Edits to a nanobody against a bacterial ABM domain-containing protein

The target is an ABM domain-containing protein from bacteria, and the binder is a nanobody. Residues are numbered sequentially along each chain.

Target sequence: MSIWVILKSQVKSEKYDDLMGFLEKNLPRVRSFPGCFGVSVQRSSDDRTMLFQERWLSRSHHESYLESISQNGVMEALAGFLEKPPEILYLEDVDI
Starting nanobody, the first working design: QVQLQESGGGLVQAGGSLRLSCAASGSDFFPFAMGWYRQAPGKEREFVAAITFFGSTKYADSVKGRFTISRDNAKNTVYLQMNSLKPEDTAVYYCAVALSLRSEPGYWGQGTQVTVSS

In silico complex, binder last:
């Protein structure tokens, strides 16, 4: 059963535009990664919170993506835009 | 809200061993890279060791070969096995979490005292 993965990030002061440029280059890769069904991105009105709402085949598929970016430098580059590691929730649909 | 709970500190004689533990908890938390820093009185906090969720490790030169970092991903817990302890290892040891081995920590524990007597 596929799952939601919700990431909530705190963006460093004055790094919003740089992060948007980074994401334009990197989101296509996450969207094409095995097990990813989609990614949508939302922001708070002050540009300090960025939310990633992702659909994945399983938690293990998302962890494989995290492993891939931990090895190729993308995760370290992402850290340069964020105040701290993102909050991550792994959620299942509720049948109601 | 991330919580880091440290344990295992104490007093030990030189040449002895201690094992530190740090458990990370929080329903909205992923323990990317976990590790240890230490601060001796009158000195700056220094890096000791860290390990990623995927098993990559990094050690300060001063502890390499004597300290071993490991983690149990099912428990979100990191361990620091400290062998061949020296008086110079006396410090407050802080658990920390960062996005990667090369990035600055974003979350810190309260610290646990390790004292190595001669």
């Amino acid at each position: 059963m596929s799952i939601w993965v919700i990431l909530k990030s705190q963006v460093k002061s004055e790094k919003y535009d740089d992060l948007m440029g980074f994401l334009e280059k990197n989101l296509p890769r996450v969207r094409s990664f095995p097990g990813c069904f989609g990614v949508s991105v939302q922001r708070s009105s002050d540009d300090r919170t960025m939310l990633f709402q992702e659909r994945w085949l399983s938690r293990s598929h998302h962890e494989s993506y995290l492993e891939s970016i931990s090895q190729n430098g993308v995760m370290e580059a992402l850290a340069g835009f964020l105040e701290k590691p993102p909050e991550i929730l792994y959620l299942e649909d509720v049948d109601i | 809200q991330v919580q880091l709970q440290e344990s295992g500190g104490g007093l030990v004689q030189a040449g002895g061993s201690l094992r530190l533990s740090c458990a990370a908890s929080g329903s909205d938390f992923f323990p990317f890279a976990m590790g240890w820093y230490r601060q001796a009185p009158g000195k700056e906090r220094e890096f000791v060791a860290a390990i990623t969720f995927f098993g990559s490790t990094k050690y300060a030169d001063s502890v390499k070969g004597r300290f071993t970092i490991s983690r149990d991903n099912a428990k979100n817990t990191v361990y620091l096995q400290m062998n061949s302890l020296k008086p110079e290892d006396t410090a407050v040891y802080y658990c920390a979490v960062a996005l990667s081995l090369r990035s600055e920590p974003g979350y810190w524990g309260q610290g646990t005292q390790v004292t190595v007597s001669s």

The structures and binding effects described here are all computed, not measured, and should be read as model predictions rather than laboratory findings.

What happens with A98I and S103G together, both in the nanobody's CDR3 loop? In the working design, Ala98 only grazes target Pro85, and Ser103 only grazes target Ala79.

Result: the variant is predicted to bind far more weakly, and the working design stays as it is. The model finds no placement it trusts, so new contacts cannot be read. Extra bulk at 98 may be hard to fit, but the two edits cannot be separated.

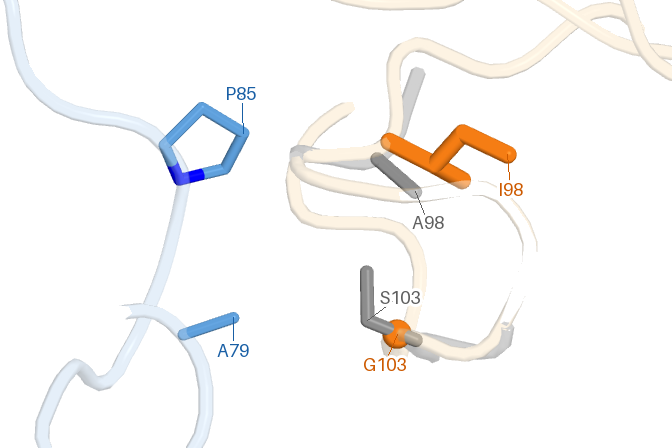
Close-up of A98I and S103G near target residues Ala79 and Pro85, with the old side chains gray, the new ones orange and the target's residues blue. In every panel, a dashed line is a polar contact in that particular model; only those that persist from model to model count as bonds in the text.

What if D28E in CDR1 is paired with L99F in CDR3? Asp28 lies against target Glu87 and Leu89, with its negative charge close to that of Glu87. Leu99 nestles among target Met75, Leu78, Ala79 and Pro85.

Result: this variant is inferior by the score and is set aside. Glu28 keeps its neighbors and the like charge near Glu87, and its backbone gains a hydrogen bond with the backbone of Ile88. Phe99 reaches further, to Leu82 and Pro86, but binder Tyr107 loses its hydrogen bond to the backbone of Pro85. The larger ring may disturb that neighbor, though this pair alone cannot show which edit matters.

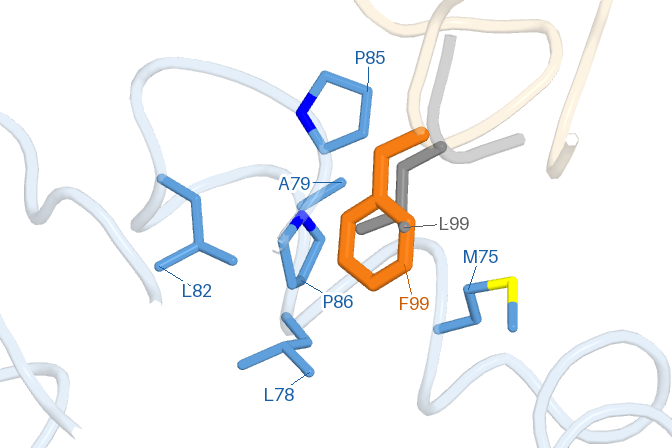
Close-up of L99F with target residues Met75, Leu78, Ala79, Leu82, Pro85 and Pro86.

Can a smaller greasy side chain serve at position 30? The edit is F30L, in CDR1, where Phe30 rests on target Glu63, Leu66 and Ile88.

Result: F30L is predicted to weaken binding, so Phe30 stays. Leu30 holds no lasting contact with the target. Neighboring Pro31 picks up Leu66 and Ile88, while Phe54 loses Glu63. Leucine is smaller and lacks an aromatic ring, which probably leaves this patch less well covered.

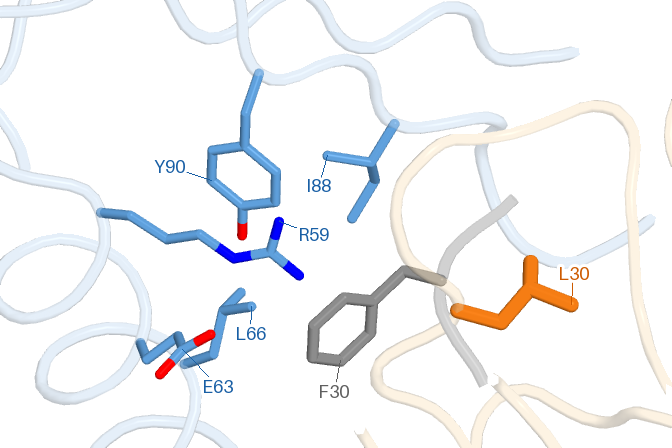
Close-up of F30L with target residues Arg59, Glu63, Leu66, Ile88 and Tyr90.

Would a long, flexible side chain do better in the same place? F30M again replaces the Phe30 that covers Glu63, Leu66 and Ile88.

Result: the variant is predicted to bind more weakly and is not carried forward. Met30 also makes no lasting contact. Pro31 gains Leu66, and binder Arg102 forms a salt bridge with target Glu76, yet these gains do not make up the difference. As with leucine, the missing aromatic ring is a likely reason.

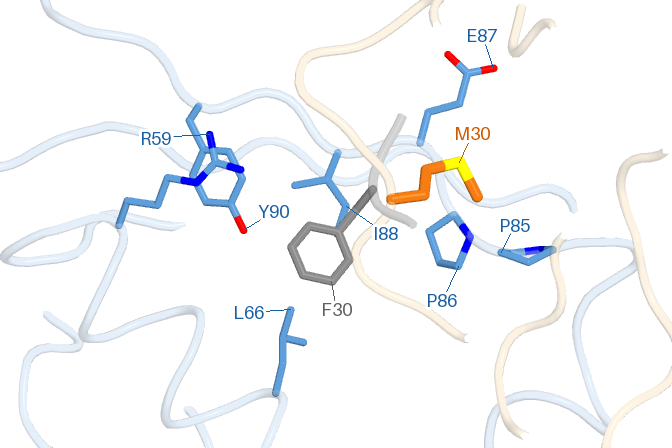
Close-up of F30M with target residues including Arg59, Leu66, Pro85, Pro86, Glu87, Ile88 and Tyr90.

How much depends on the ring at position 32? F32A trims Phe32, a CDR1 residue set against target Met75, Pro85, Pro86 and Ile88.

Result: F32A is predicted to diminish binding by a large margin, and Phe32 is kept. Ala32 reaches none of those four residues steadily, and Phe30 loses Ile88 as well. Alanine is probably too small to cover this greasy surface.

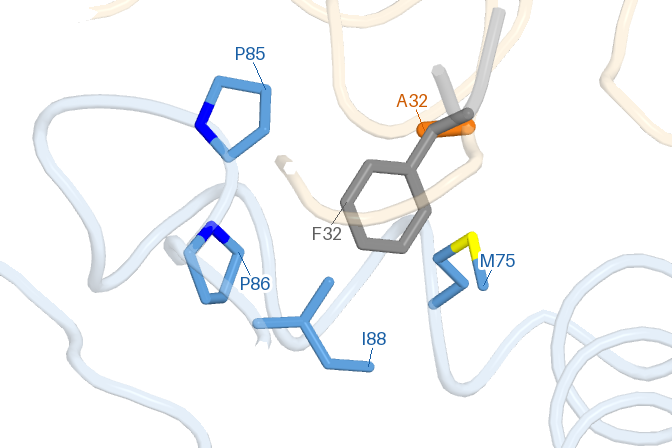
Close-up of F32A with target residues Met75, Pro85, Pro86 and Ile88.

What does L99F do alone? Leu99, in CDR3, sits among Met75, Leu78, Ala79 and Pro85 of the target.

Result: L99F is inferior by the score, and Leu99 stays. Phe99 keeps the old contacts and adds Leu82 and Pro86, while Tyr107 again loses its hydrogen bond to the backbone of Pro85. So L99F is unfavorable without D28E beside it. More contacts do not guarantee a better prediction; the ring's size may cost more than it gives.

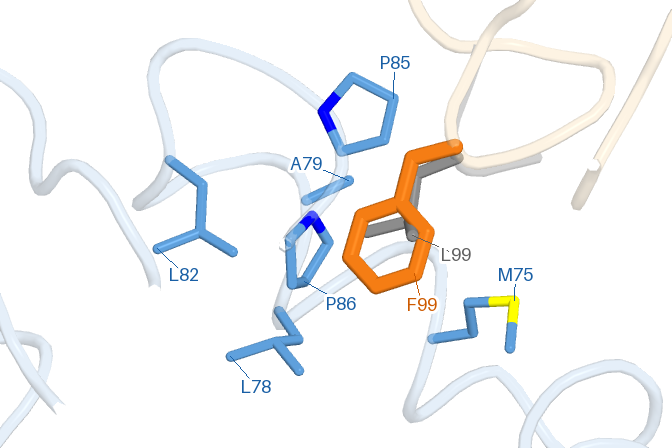
Close-up of L99F as a single edit, with target residues Met75, Leu78, Ala79, Leu82, Pro85 and Pro86.

Is there room for a side chain at position 106? G106L places one in CDR3, where Gly106 passes lightly by target Lys84 and Pro85.

Result: the variant is predicted to bind far more weakly and is dropped. No reliable placement emerges, so its contacts stay unknown. Glycine has no side chain, and the added bulk of leucine may simply not fit so close to the target.

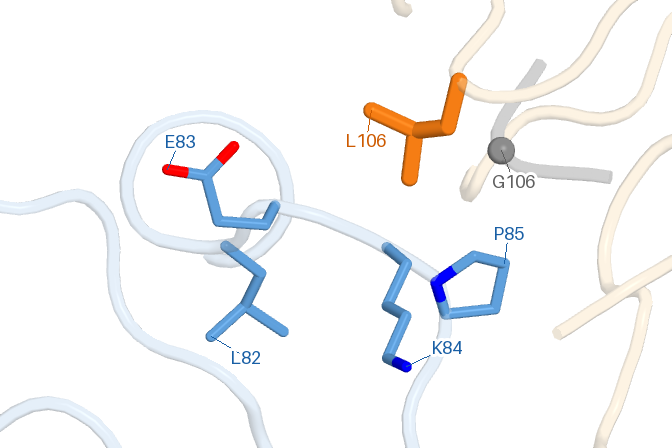
Close-up of G106L with target residues Leu82, Glu83, Lys84 and Pro85.

What if two charges are removed at once, through D28T in CDR1 and R102Y in CDR3? Asp28 lies near like-charged Glu87 and against Leu89, while Arg102 rests on target Glu76.

Result: predicted binding is essentially unchanged, and the working design is retained. Thr28 hydrogen-bonds to Glu87, stays against Glu87 and Leu89, and pairs backbone to backbone with Ile88. Tyr102 now only skims Glu76. Relief of the like charge at 28 may offset the loss of an opposite charge at 102, but the pair does not prove it.

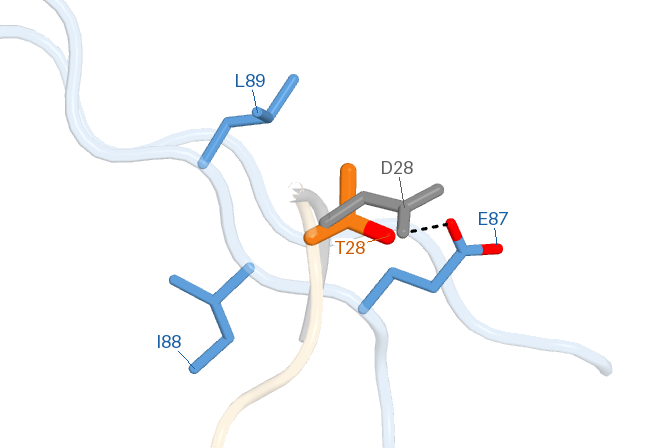
Close-up of D28T with target residues Glu87, Ile88 and Leu89.

Can CDR3 take a polar residue at 99 together with a large aromatic one at 102? The edits are L99N and R102W. Leu99 touches Met75, Leu78, Ala79 and Pro85; Arg102 touches Glu76.

Result: the pair is predicted to weaken binding strongly and goes no further. The model does not settle on a pose, so neither new residue's contacts can be described. Polar asparagine is a plausible poor match for the greasy surroundings of 99, but the share of each edit is unknown.

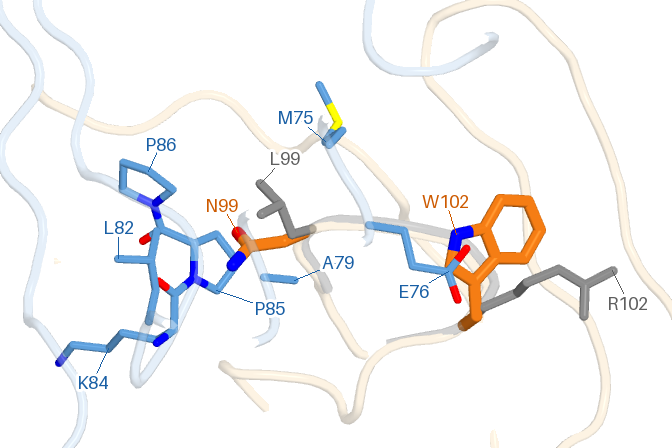
Close-up of L99N and R102W, with the variant laid onto the earlier design's pose and target residues including Met75, Glu76, Ala79, Leu82, Lys84, Pro85 and Pro86.

What does the ring of Tyr107 contribute? Y107S replaces this CDR3 residue, which lies against target Lys84 and Pro85 and hydrogen-bonds to the backbone of Pro85.

Result: Y107S is far inferior by the score, and Tyr107 remains. There is no dependable pose to inspect. Serine keeps a hydroxyl group but loses the aromatic bulk, which suggests that the ring matters here.

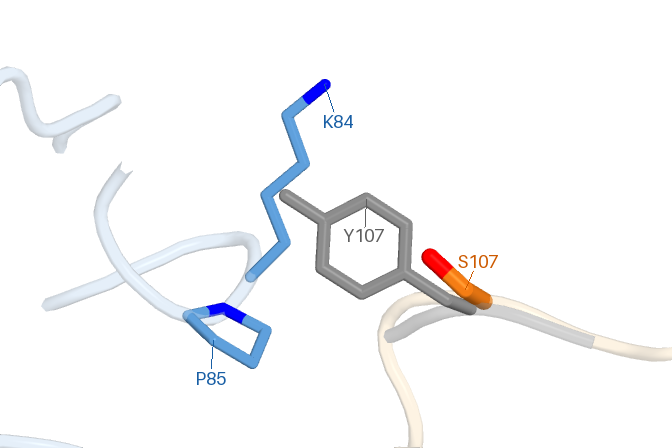
Close-up of Y107S with target residues Lys84 and Pro85.

Could a positive charge work at position 30? F30R replaces the Phe30 that covers Glu63, Leu66 and Ile88, with target Arg59 also nearby.

Result: the variant is predicted to bind much more weakly, and the edit is rejected. Arg30 ends up near Arg59, positive beside positive. Ser27 gains contact with Glu87 and a hydrogen bond to the backbone of Ile88, and Asp28 forms a salt bridge with Arg59. Against that, Phe32 loses Met75 and Phe54 loses Glu63. Like-charge repulsion and the lost greasy ring are the likely problems.

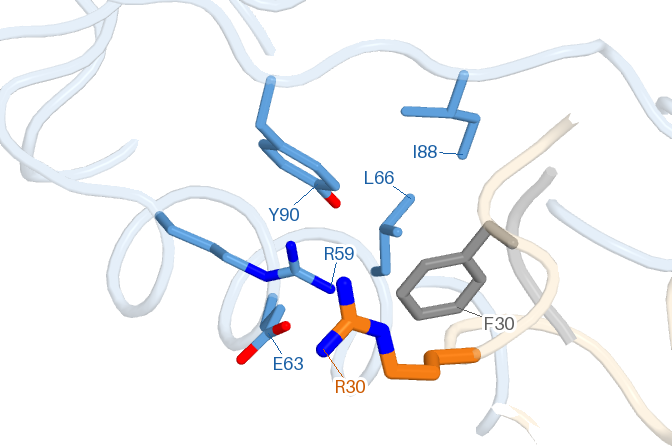
Close-up of F30R with target residues Arg59, Glu63, Leu66, Ile88 and Tyr90.

What if D28T is joined by F32P, both in CDR1? Asp28 sits by Glu87 and Leu89; Phe32 covers Met75, Pro85, Pro86 and Ile88.

Result: a large loss of binding is predicted, and neither edit is kept. Thr28 makes only passing contact with Ile88, Leu89 and Tyr90, and Pro32 keeps Met75 alone. Arg102 gains a salt bridge with Glu76, while Phe54 loses Glu63. The smaller, non-aromatic Pro32 probably leaves much of the greasy surface bare, though the pair does not isolate it.

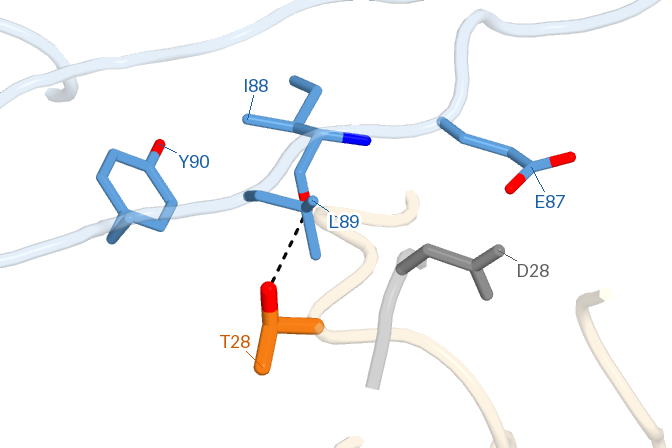
Close-up of D28T with target residues Glu87, Ile88, Leu89 and Tyr90.

Do two greasy replacements suit CDR1? D28M replaces the Asp28 beside Glu87 and Leu89, and F32L replaces the Phe32 that spans Met75, Pro85, Pro86 and Ile88.

Result: the variant is predicted to bind far more weakly and is discarded. Met28 keeps only a backbone-to-backbone hydrogen bond with Ile88. Leu32 touches Leu66 and Met75 but no longer the two prolines or Ile88. Leucine may be too small to span the surface that phenylalanine covers, but D28M could also contribute.

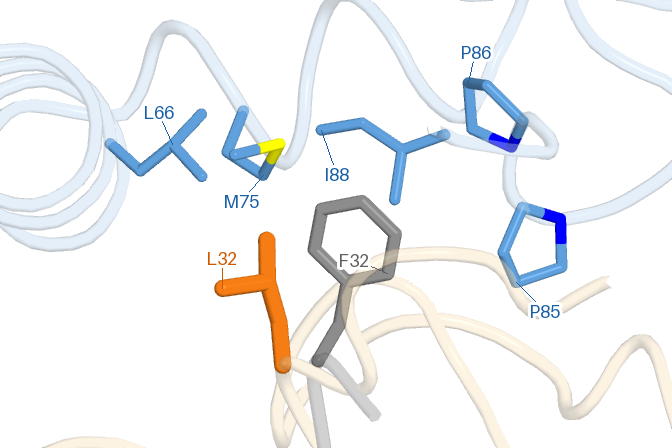
Close-up of F32L with target residues Leu66, Met75, Pro85, Pro86 and Ile88.

What follows from S27D in CDR1 with F53G in CDR2? Ser27 grazes target Ile88 and Leu89, and Phe53 leans on target Glu63.

Result: the pair is superior by the score, and both edits are carried forward into a new working design. Asp27 lies against Glu87 despite the like charge, and Gly53 makes no steady contact. Asp28 now forms a salt bridge with Arg59, Pro31 touches Leu66, and Leu99 gains Lys84; Phe30 gives up Leu66 and Ile88. The opposite charges of Asp28 and Arg59 may help, but credit cannot be divided between the edits.

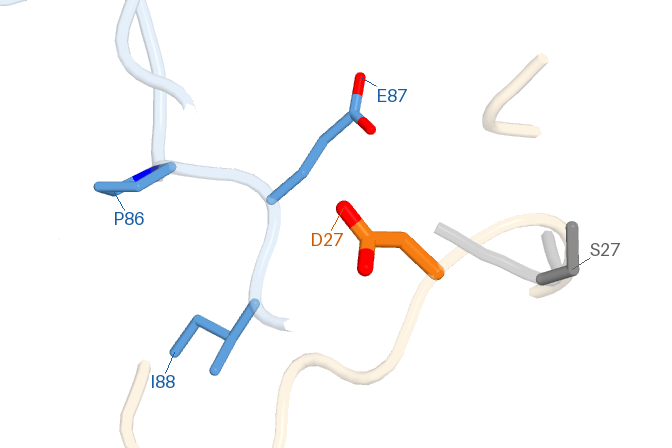
Close-up of S27D, with the old binder laid onto the new pose and target residues Pro86, Glu87 and Ile88.

Starting from the design with Asp27 and Gly53, what do F32Y and A98L do? Phe32 still covers Met75, Pro85, Pro86 and Ile88, and Ala98 lightly brushes Pro85.

Result: the variant is predicted to bind far more weakly, and the working design stands. Tyr32 keeps the prolines and Ile88 and gains a hydrogen bond to the backbone of Pro86, but loses Met75. Leu98 still only brushes Pro85, and Leu99 loses Lys84 and Pro86. These shifts do not fully explain so large a drop, nor do they show which edit causes it.

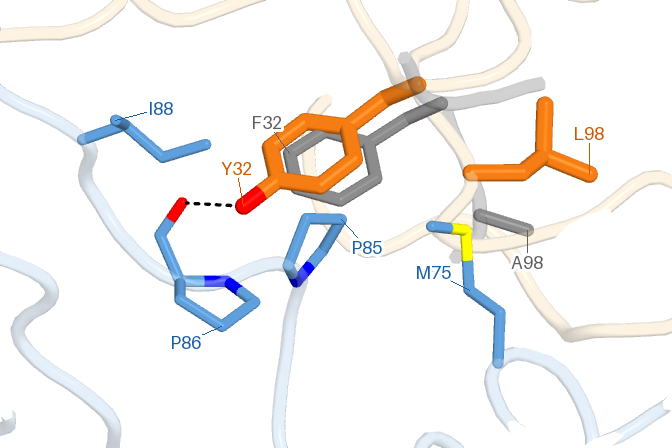
Close-up of F32Y and A98L with target residues Met75, Pro85, Pro86 and Ile88.

Can a more polar ring replace Phe30? The edit is F30H; in the current design, Phe30 rests on Glu63.

Result: F30H is predicted to diminish binding greatly, so Phe30 stays. His30 touches both Glu63 and Ile88, and Tyr107 hydrogen-bonds to the backbone of Pro85. The contacts look no poorer, so they do not explain the result. Histidine's greater polarity is one possible reason.

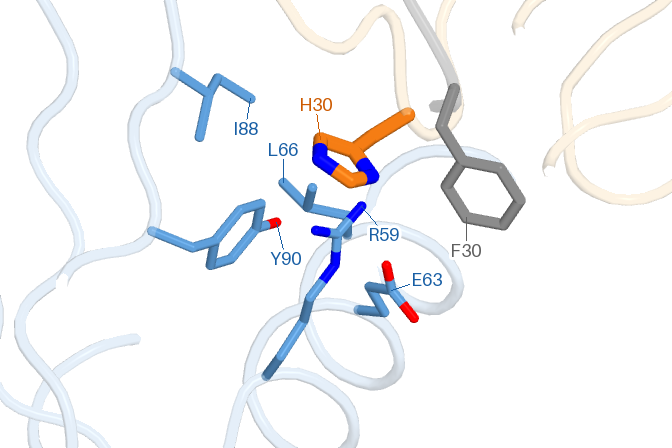
Close-up of F30H with target residues Arg59, Glu63, Leu66, Ile88 and Tyr90.

Would a large aromatic residue help next door? P31Y changes the CDR1 proline that touches Leu66 and Ile88.

Result: this variant is far inferior by the score and is not adopted. Tyr31 hydrogen-bonds to Arg59 and Tyr90 and lies against Glu63, Leu66, Ile88 and Tyr90, while Leu99 loses Lys84. The richer contacts do not account for the drop; tyrosine's much larger size may carry a cost that they do not reveal.

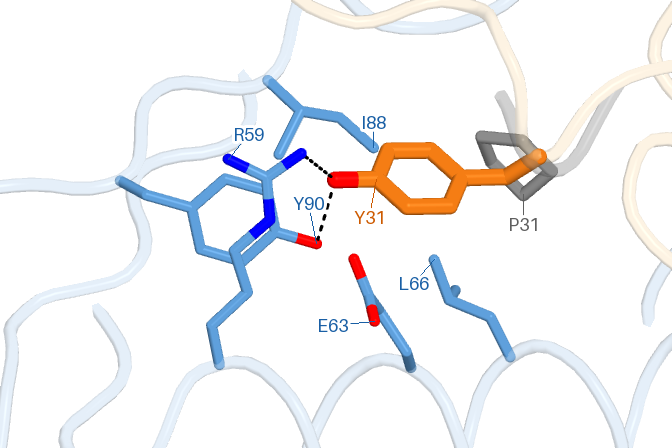
Close-up of P31Y with target residues Arg59, Glu63, Leu66, Ile88 and Tyr90.

What about F54L in CDR2 with S100D in CDR3? Phe54 covers target Leu66, Glu67 and Ser70, and Ser100 sits against Met75 and Glu76.

Result: predicted binding falls sharply, and both edits are left out. No pose is firm enough to show new contacts. A negative charge at 100 could clash with Glu76, and leucine gives less cover than phenylalanine, but the pair cannot separate these effects.

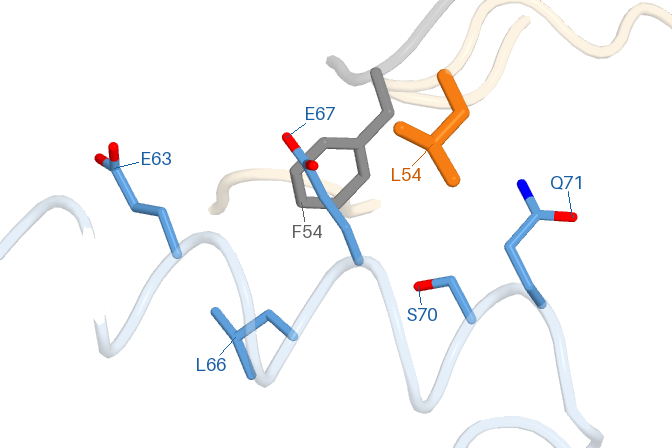
Close-up of F54L with target residues Glu63, Leu66, Glu67, Ser70 and Gln71.

Does the length of the acid at position 27 matter? D27E lengthens the CDR1 side chain while keeping its charge. Asp27 lies against Glu87, negative beside negative.

Result: D27E is predicted to strengthen binding, and it becomes part of the working design. Glu27 shows the same contact and the same like charge near Glu87, so the contacts do not explain the gain. The longer side chain is the only plain difference.

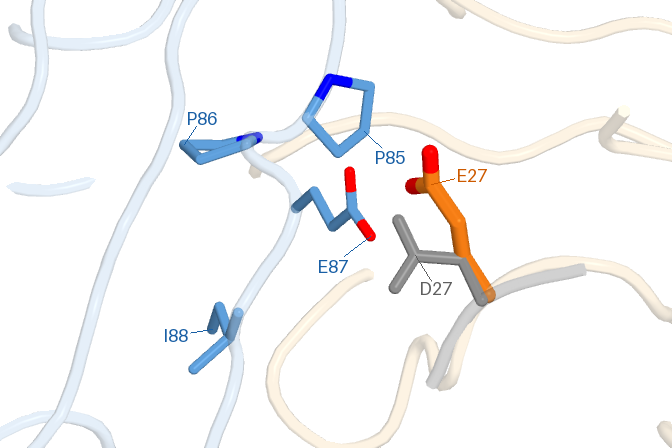
Close-up of D27E with target residues Pro85, Pro86, Glu87 and Ile88.

The last working design is the overall best. It differs from the start by S27E and F53G, and is predicted to bind far more tightly than the starting nanobody.

Final nanobody sequence: QVQLQESGGGLVQAGGSLRLSCAASGEDFFPFAMGWYRQAPGKEREFVAAITGFGSTKYADSVKGRFTISRDNAKNTVYLQMNSLKPEDTAVYYCAVALSLRSEPGYWGQGTQVTVSS

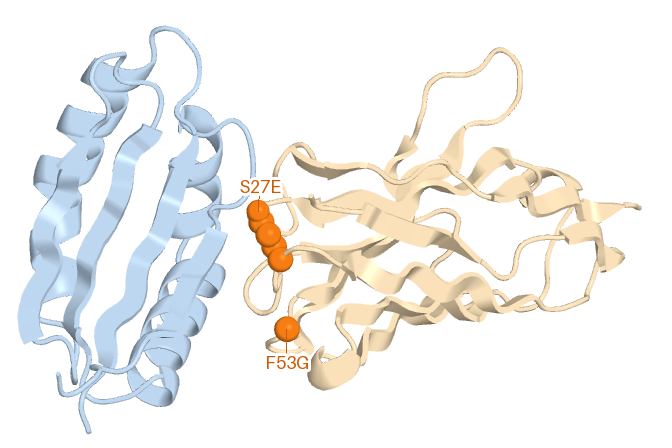
The whole final complex, with the target pale blue, the binder pale orange and the side chains that differ from the start shown as orange spheres.

What does this target want from a binder? The predictions favor a greasy, largely aromatic surface. Phe32 is central, covering Met75, Pro85, Pro86 and Ile88: alanine alone is much worse, and proline, leucine and tyrosine all fare badly within pairs. Position 30 also favors phenylalanine, since leucine and methionine weaken predicted binding and arginine and histidine weaken it more.

In CDR3, the predictions favor leucine at 99, where phenylalanine is too much of a change despite its added contacts, and tyrosine at 107 beside Lys84 and Pro85. Phe54 covers Leu66, Glu67 and Ser70, but its replacement was tried only in a pair, so its importance is less certain.

Small or compact residues appear to suit the tight spots: glycine at 106, proline at 31 and, more tentatively, alanine at 98. Phe53 can apparently be given up for glycine, at least alongside S27D.

Charge needs more care. Asp28 can pair with Arg59, while a positive residue at 30 is best avoided. An acid at 27 is favored, glutamate over aspartate, even though Glu87 is close by. That runs against simple charge matching, and the contacts leave it unexplained.